The binder covered a patch of a DoxX family membrane protein where a short loop runs into a helix, flanked by the N-terminal helix and by a helix end and loop near the C-terminus.

Target sequence: MNENIGHLVALIYGVPFIWIGVKHFIDPEWFEPIVPEILGSARFWVYASGAFEILLGIGIIHPMYRSEAALGMALMLIALYWANLNMWINDIPIGGNTFSNRAHVLRGIIQAALIGAALWIGDWIPSRR

The binder was a nanobody (VHH) of 124 residues, which started as: QVQLVESGGGLVQPGGSLRLSCAASGFIDALKFVAWFRQAPGKEREGVSWLKTSNGYTTYVDSVKDRFTISRHNANNTVYLQMNMLKPEDTAIYYCAAKTSKLSNLGAGAFDYWGQGTQVTVSS

Structure prediction before any mutation:
């Protein structure tokens, strides 16, 4: 990957995660309904995930830490899909709305793409040389 | 197995320049960082400059910033350290080192492969 293109892609990927992580602290109540009840304190998990999103987004942007942060982001996205499954199975509304099965399938596809993109950005996908 | 061979050391006057070379051979595709370390007499080995092979990112210890430049030449599997505006305090044995881990720990203990070192002497 061209180094300049790699830096641009890392910015486009990392900045939105930083922003959403900050939103977890500004409006945690918006995110709390999707936290699975078995985990207990929804507020704690919203704050914890927000902190991880900020740190990992910053790390992806930094060329030195990009590989480690990208792996962490991929793992976090896998773990967070549990909350998305909880929303699908239990038809949990977000902002007063529920979503169709088609919308949840699309979200799963997007989640898989984000995981793959993180691994690609962090140079975790083997390439032929 | 990777082998690293340094060259280019020598005696130079203050303000002078030297270019160190580190030729790598063996399973070099596994190397994720290449670095220069130095050890002055009576002092601990310290990191000087690091290059991340995946994206070309370079970093330097503050004392050599703007005077030293690490670079690589992929065609001959060689990493260079261009040292300009040399000072007596730069006098040391300079070592080339490499690691196979992608982790960002850059201390000497994180490096798997080491050259034998080349002496750089800056005398007034």
């Amino acid at each position: 990957m061209n180094e300049n293109i790699g830096h641009l892609v890392a910015l486009i990927y990392g900045v939105p995660f930083i922003w959403i992580g900050v939103k977890h602290f500004i409006d945690p109540e918006w995110f709390e309904p999707i936290v699975p009840e078995i985990l207990g304190s929804a507020r704690f998990w919203v704050y914890a995930s927000g902190a991880f999103e900020i740190l990992l987004g910053i790390g992806i942007i930094h060329p030195m830490y990009r590989s480690e942060a990208a792996l962490g982001m991929a793992l976090m996205l896998i773990a967070l899909y549990w909350a998305n499954l909880n929303m699908w199975i239990n038809d949990i509304p977000i902002g007063g709305n529920t979503f169709s099965n088609r919308a949840h399938v699309l979200r799963g596809i997007i989640q898989a793409a984000l995981i793959g993109a993180a691994l690609w950005i962090g140079d975790w996908i083997p390439s032929r040389r | 197995q990777v082998q690293l061979v340094e060259s280019g050391g020598g005696l130079v006057q203050p303000g002078g320049s030297l270019r160190l070379s580190c030729a790598a051979s063996g399973f070099i595709d596994a190397l994720k960082f290449v670095a220069w370390f130095r050890q002055a007499p009576g002092k601990e080995r310290e990191g000087v400059s690091w290059l991340k092979t995946s994206n070309g990112y370079t970093t330097y210890v503050d004392s050599v910033k703007d005077r030293f430049t690490i670079s690589r030449h992929n065609a001959n599997n060689t990493v260079y350290l261009q040292m300009n505006m040399l000072k007596p305090e730069d006098t040391a044995i300079y070592y080339c080192a490499a690691k196979t881990s992608k982790l960002s720990n850059l201390g000497a203990g994180a490096f798997d492969y080491w050259g034998q070192g080349t002496q750089v002497t800056v005398s007034s």

Nothing here was measured in an experiment; all structures and binding effects were computational predictions. Numbering is sequential along each chain and follows no antibody scheme.

In the starting model, binder residues F33 in CDR1, Y57 in CDR2, and S104 and L106 in CDR3 gathered around target M64. Binder K52 and N55 hydrogen-bonded to the backbone of the same target loop. CDR3 also reached target Y65, S67, E68, D123 and W124, while framework R72 formed a salt bridge with target E3. Each candidate was made from the best design so far, called the working design, and compared with it.

The first candidate carried Y57N in CDR2, where the tyrosine had rested against target H62, P63 and M64. With Y57N in place, the target was predicted to be engaged far worse than by the working design. No reliable bound arrangement emerged, and the mutation was dropped. A small amide probably could not replace the broad surface that the aromatic ring had laid across the loop.

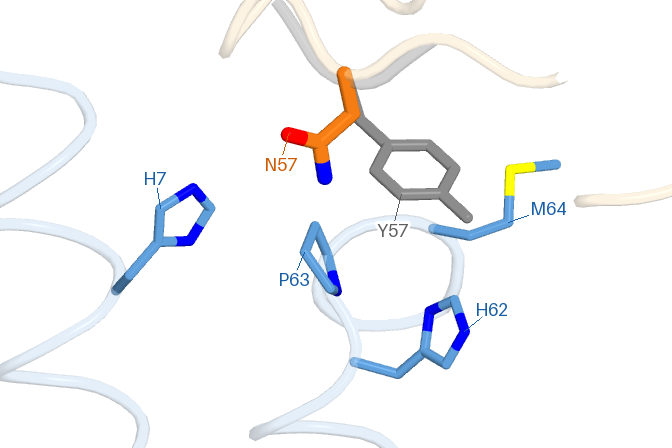
Y57N overlaid on the earlier pose, with the old side chain in gray, the new one in orange, and target H7, H62, P63 and M64 in blue. Here and below, any dashes link polar atoms that lie close in one sampled model; the text goes by what most predictions agree on, which may be fewer bonds.

N55E changed the CDR2 asparagine that had hydrogen-bonded to the backbone of target P63. When N55E was put into the binder, predicted affinity for the target rose. The glutamate leaned against P63 without that hydrogen bond, and binder S104 lost its bond to the backbone of target M64. The longer side chain may have fitted this edge of the loop better, though the contacts did not clearly explain the gain. N55E entered the working design.

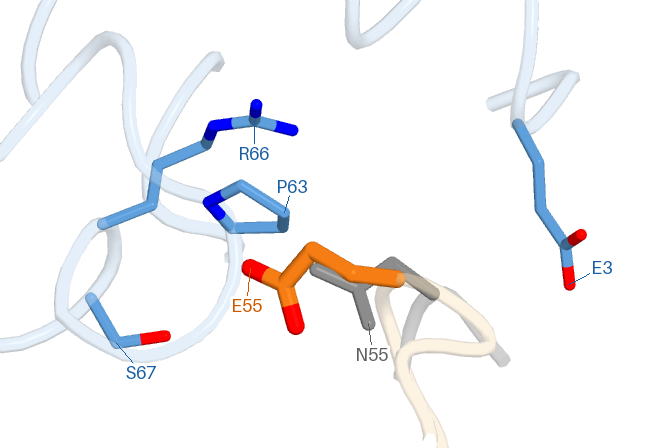
N55E with target E3, P63, R66 and S67.

T53I replaced a CDR2 threonine that had made no consistent contact with the target. With T53I, modelled binding held about steady. The isoleucine only grazed target E3. Elsewhere, the backbone of binder E55 gained a hydrogen bond to target H7, while binder R72 lost its salt bridge with E3. These changes may have roughly cancelled, and T53 was kept.

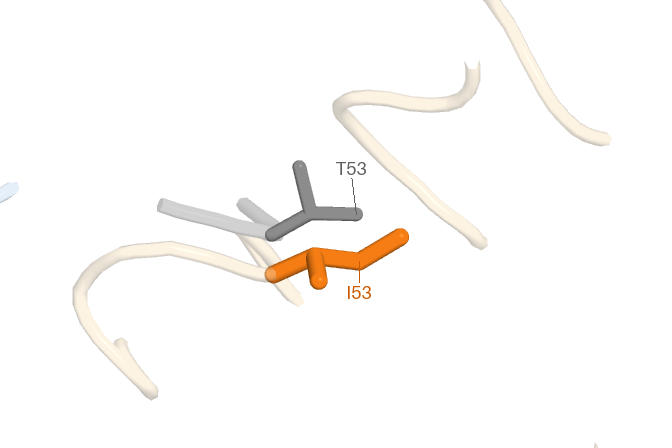
T53I, with no target residue near enough to be drawn.

F33H altered the CDR1 phenylalanine that had sat against target M64. The computed verdict on binding was strongly unfavorable. The candidate could not be placed on the target with confidence and was set aside. Histidine is also a flat ring, but it is smaller and more polar, which likely made it a poor partner for the hydrophobic methionine side chain.

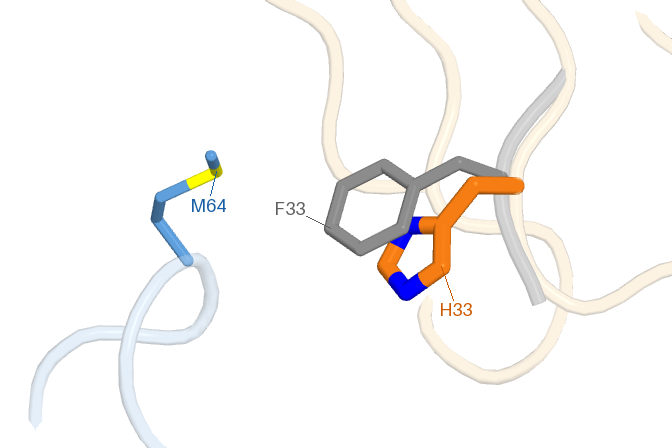
F33H overlaid on the earlier pose, beside target M64.

S54R changed a CDR2 serine that had only brushed target E3 and D123. The prediction called this candidate the better binder. The arginine lay against D123, formed a salt bridge with it, and hydrogen-bonded to the backbone of target W120. Binder K32 gained its own salt bridge with D123, and the backbone of binder E55 bonded to target H7. Arginine plausibly had the reach that serine lacked, bringing positive charge to an acidic residue and to a helix end, where backbone carbonyls are often free to accept hydrogen bonds. S54R was carried forward with N55E.

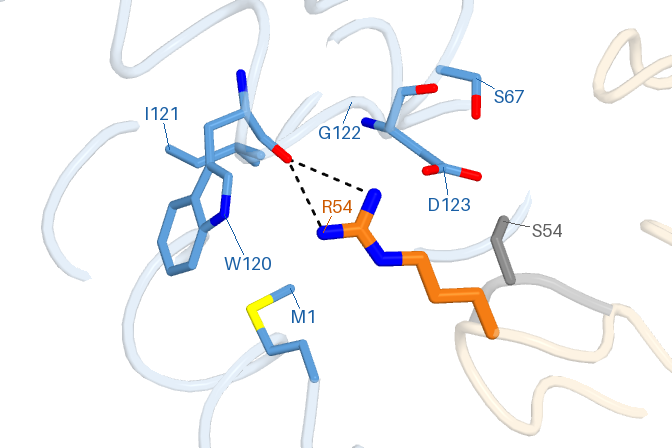
S54R with target residues including W120, I121, G122 and D123.

T100P fell in CDR3, at a threonine with no lasting target contact. The prediction was that, if T100P went ahead, the working design would remain by far the better binder. No dependable model of the complex was obtained, so T100 stayed. Lost contacts at this residue could not account for the result. Proline restricts the backbone and removes an amide hydrogen, so it may have distorted the loop that presented the contacting residues further along CDR3.

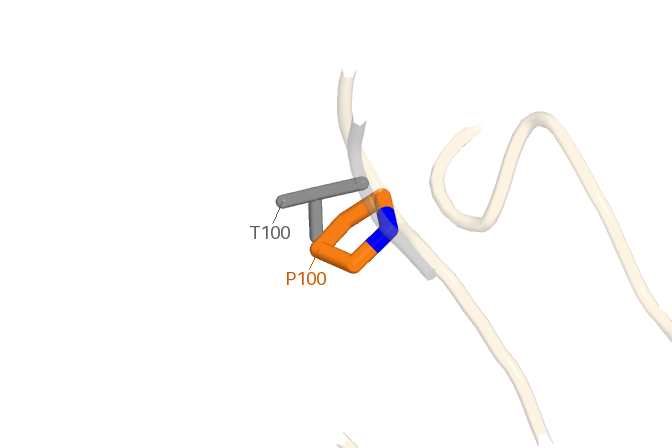
T100P overlaid on the earlier pose, with no target residue close enough to show.

K52Y replaced a CDR2 lysine that, in the working design, hydrogen-bonded to target S67 and to the backbone of target P63 and M64. With K52Y in place, the target was expected to be engaged much less well than by the working design. The binding geometry was left uncertain, and the mutation was discarded. The lysine's charged tip can donate several hydrogen bonds from the end of a long, flexible chain, a role that a rigid ring with one hydroxyl presumably could not fill.

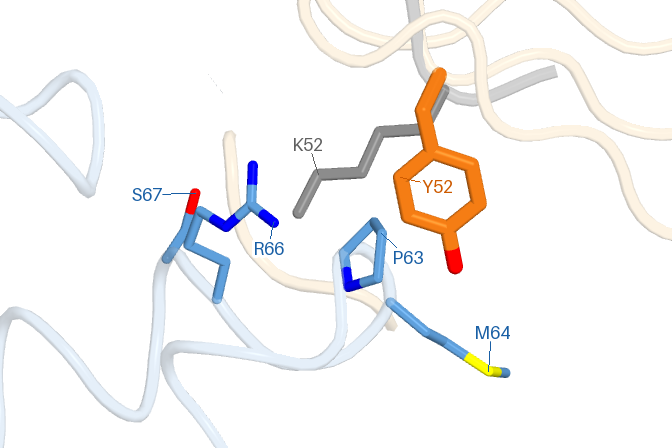
K52Y with target P63, M64, R66 and S67.

F33L put an aliphatic side chain where the CDR1 ring had met target M64. When F33L went into the binder, computed affinity fell sharply. The leucine made no steady contact with the target, and binder K52 came to rest on M64 while losing its hydrogen bond to target S67. Taken with F33H, this suggested that neither a ring nor hydrophobicity sufficed alone, and that the site favored the large nonpolar face of phenylalanine. F33 was retained.

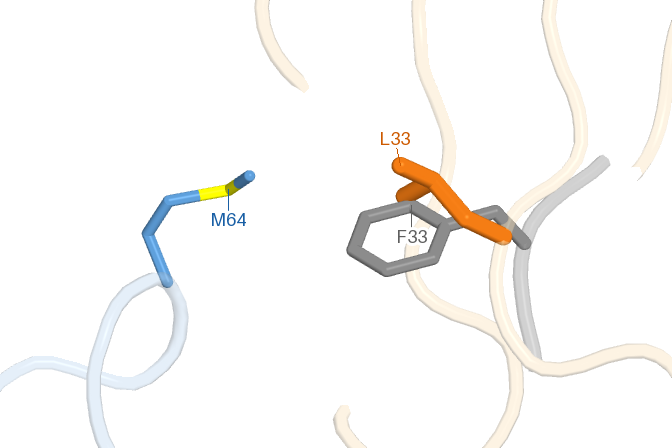
F33L beside target M64.

K102Y changed a CDR3 lysine that had lain against target S67, D123 and W124 and hydrogen-bonded to the D123 backbone. With K102Y, predicted binding weakened. The tyrosine kept all those contacts and added a hydrogen bond to D123, so the contacts alone did not explain the loss. A bulky ring may have been awkward to accommodate here, and the lysine stayed in the working design.

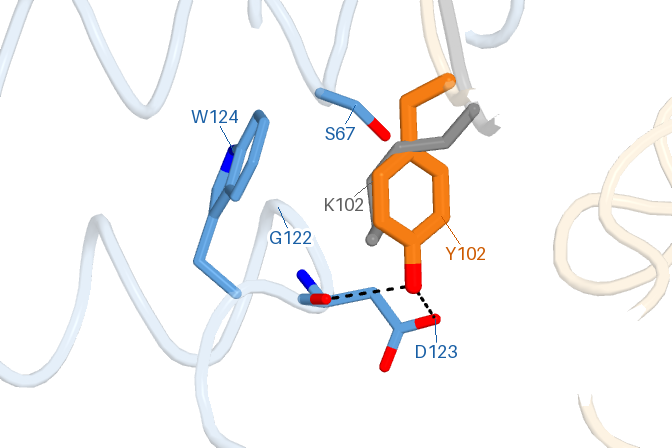
K102Y with target S67, G122, D123 and W124.

E55D shortened the CDR2 glutamate, which had touched target P63 and bonded through its backbone to target H7. For E55D, the predicted binding verdict was heavily unfavorable. The aspartate preserved both contacts and even formed a salt bridge with target R66, but binder K52 lost its hydrogen bond to target S67. One possibility was that a carboxylate held closer to the backbone disturbed the nearby lysine. Negative charge alone apparently did not explain the benefit of glutamate, which was kept.

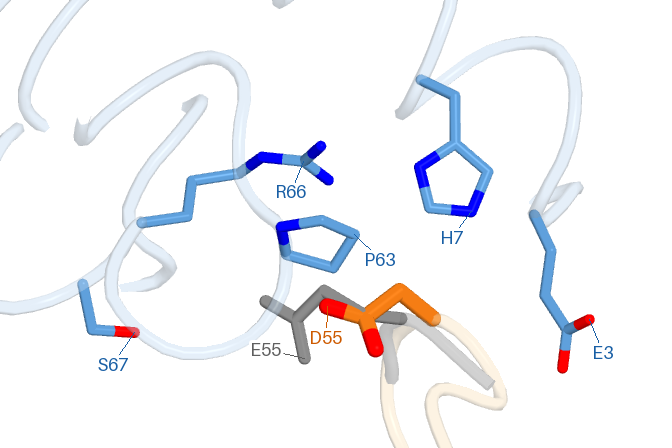
E55D with target E3, H7, P63, R66 and S67.

K52S placed a small polar residue where the CDR2 lysine had bonded to target S67 and the backbone of P63 and M64. The computed call on binding was far worse. The candidate found no trustworthy position on the target and was not taken up. Serine can donate a hydrogen bond but was probably too short to reach these partners. Together with K52Y, this pointed to a need for both the length and the charged tip of lysine.

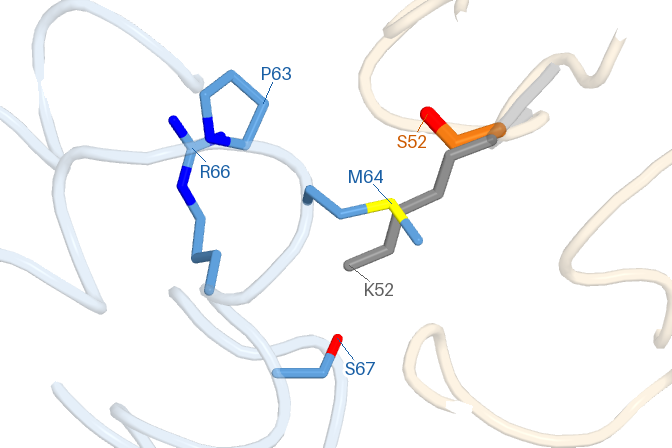
K52S overlaid on the earlier pose, with target P63, M64, R66 and S67.

Y57P exchanged the CDR2 tyrosine spanning target H62, P63 and M64 for proline. Had Y57P gone ahead, the working design was predicted to outperform it by a wide margin. The modelling settled on no convincing complex, and Y57 remained. As with asparagine, loss of the ring's broad contact was the likely cause, perhaps compounded by proline's constraint on the backbone.

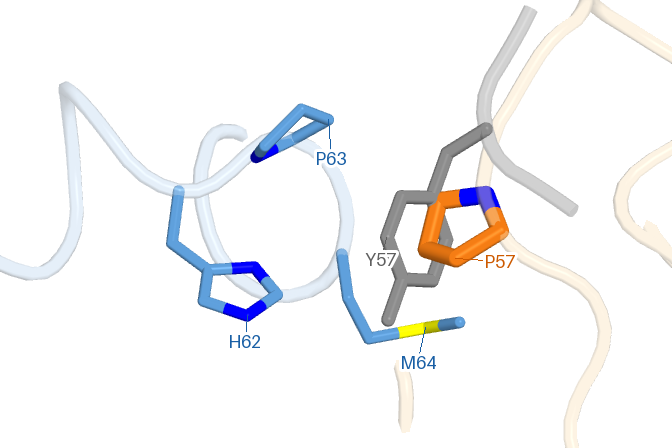
Y57P with target H62, P63 and M64.

K102P replaced the CDR3 lysine that had contacted target S67, D123 and W124 and bonded to the D123 backbone. With K102P in place, the target was modelled as better engaged than by the working design. The proline still touched S67 and W124 but gave up D123. Around it, binder K32 settled against D123, binder L103 reached W124, and binder E55 formed a salt bridge with target R66, although binder K52 lost its bond to the backbone of target M64. The compact ring may have steadied CDR3 and let neighboring residues sit closer. K102P joined N55E/S54R in the working design.

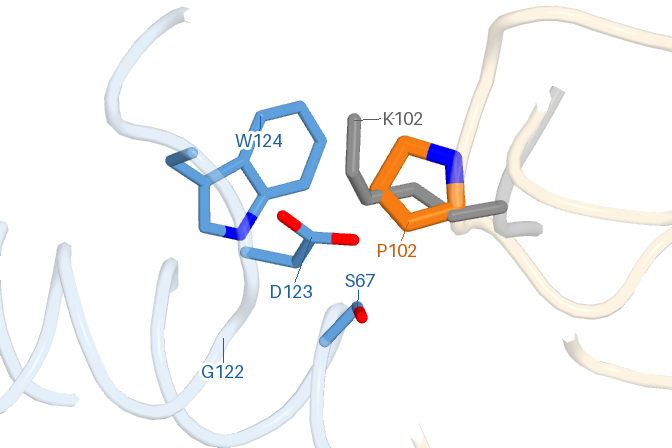
K102P with target S67, G122, D123 and W124.

P102F swapped that proline, which had rested on target S67 and W124, for phenylalanine. When P102F was introduced, expected affinity dropped steeply. The new ring touched both residues and also target D123. However, binder K32 no longer packed against D123, and binder E55 lost its packing on target H7 and its salt bridge with target R66, while binder K52 regained its bond to the target M64 backbone. As with tyrosine, aromatic bulk seemed to suit this position poorly, and any stiffening from proline was also lost. P102 was kept.

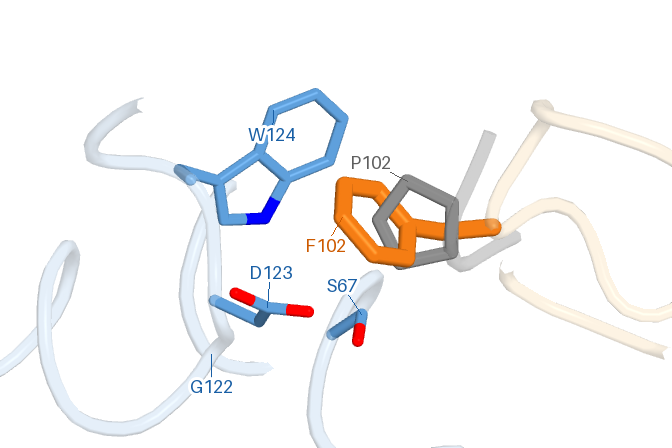
P102F with target S67, G122, D123 and W124.

D29F changed a CDR1 aspartate that had lain against R129, the target's C-terminal residue. With D29F, computed binding stayed about level. The phenylalanine made only glancing contact with target S127 and R128, and binder K52 recovered its hydrogen bond to the backbone of target M64. The target's tail probably offered no pocket for a large ring, and the working design was unchanged.

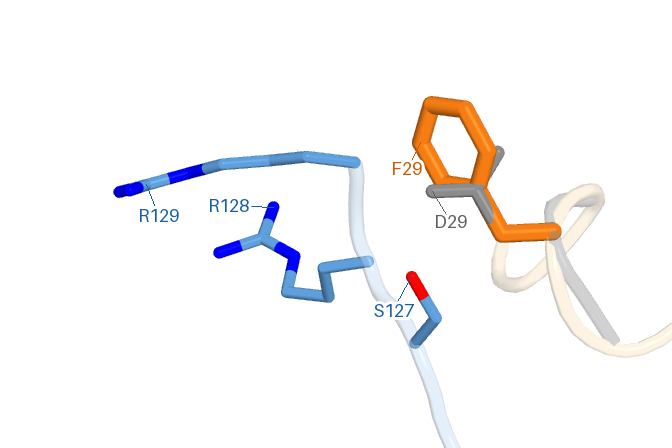
D29F with target S127, R128 and R129.

D29S put serine in place of the same CDR1 aspartate beside target R129. Here the predicted verdict on binding was neutral. The serine's backbone hydrogen-bonded to target S127, and binder F27 picked up contacts with target S127 and R128. Since acidic, aromatic and small polar residues all fared similarly, contacts with this possibly mobile tail seemed to matter little. D29 stayed.

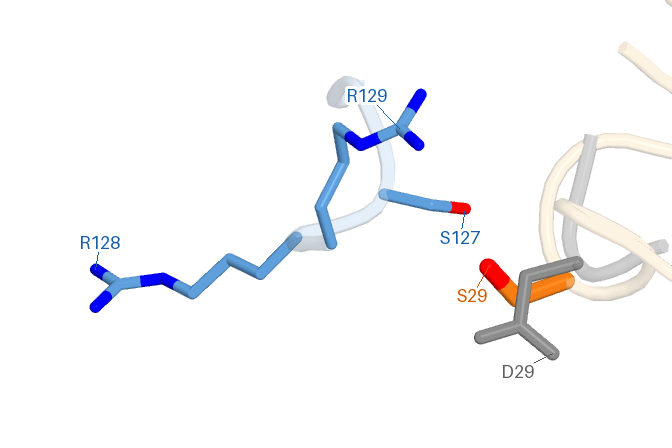
D29S with target S127, R128 and R129.

The best design overall was N55E/S54R/K102P. It was predicted to bind far better than the starting nanobody, and its interface was modelled with confidence.

Final sequence: QVQLVESGGGLVQPGGSLRLSCAASGFIDALKFVAWFRQAPGKEREGVSWLKTREGYTTYVDSVKDRFTISRHNANNTVYLQMNMLKPEDTAIYYCAAKTSPLSNLGAGAFDYWGQGTQVTVSS

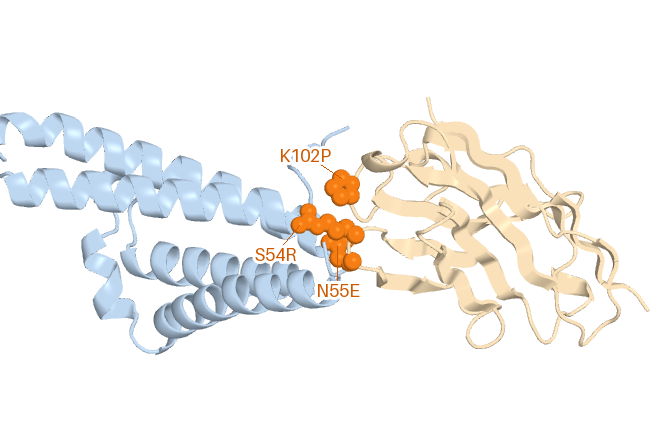
The whole final complex, with the target in pale blue, the binder in pale orange, and the side chains that differ from the start as orange spheres.

Against this target, the predictions favored a binder that gripped the H62–M64 loop with aromatic rings and hydrogen bonds. That meant phenylalanine at binder position 33 against target M64, tyrosine at 57 across the loop, and lysine at 52 reaching target S67 and the P63 backbone. Every replacement tried at these positions carried a large predicted cost. Binder L103, S104, L106 and R72 also contacted the target, but their importance was not tested by mutation.

Around that core, the predictions favored a long, positive arginine at binder position 54, which joined binder K32 in pairing with target D123. They preferred glutamate at 55 over the shorter asparagine or aspartate, and compact proline at 102 over lysine or an aromatic ring. Binder positions 29 and 53 tolerated the mutations tried without benefit. The changes to avoid, by these predictions, were smaller side chains at 33 and 57, loss of the lysine at 52, aspartate at 55, aromatic bulk at 102, and proline at 57 or 100. An added hydrogen bond or salt bridge did not by itself signal better predicted binding, so each mutation was best judged by its effect on the whole interface.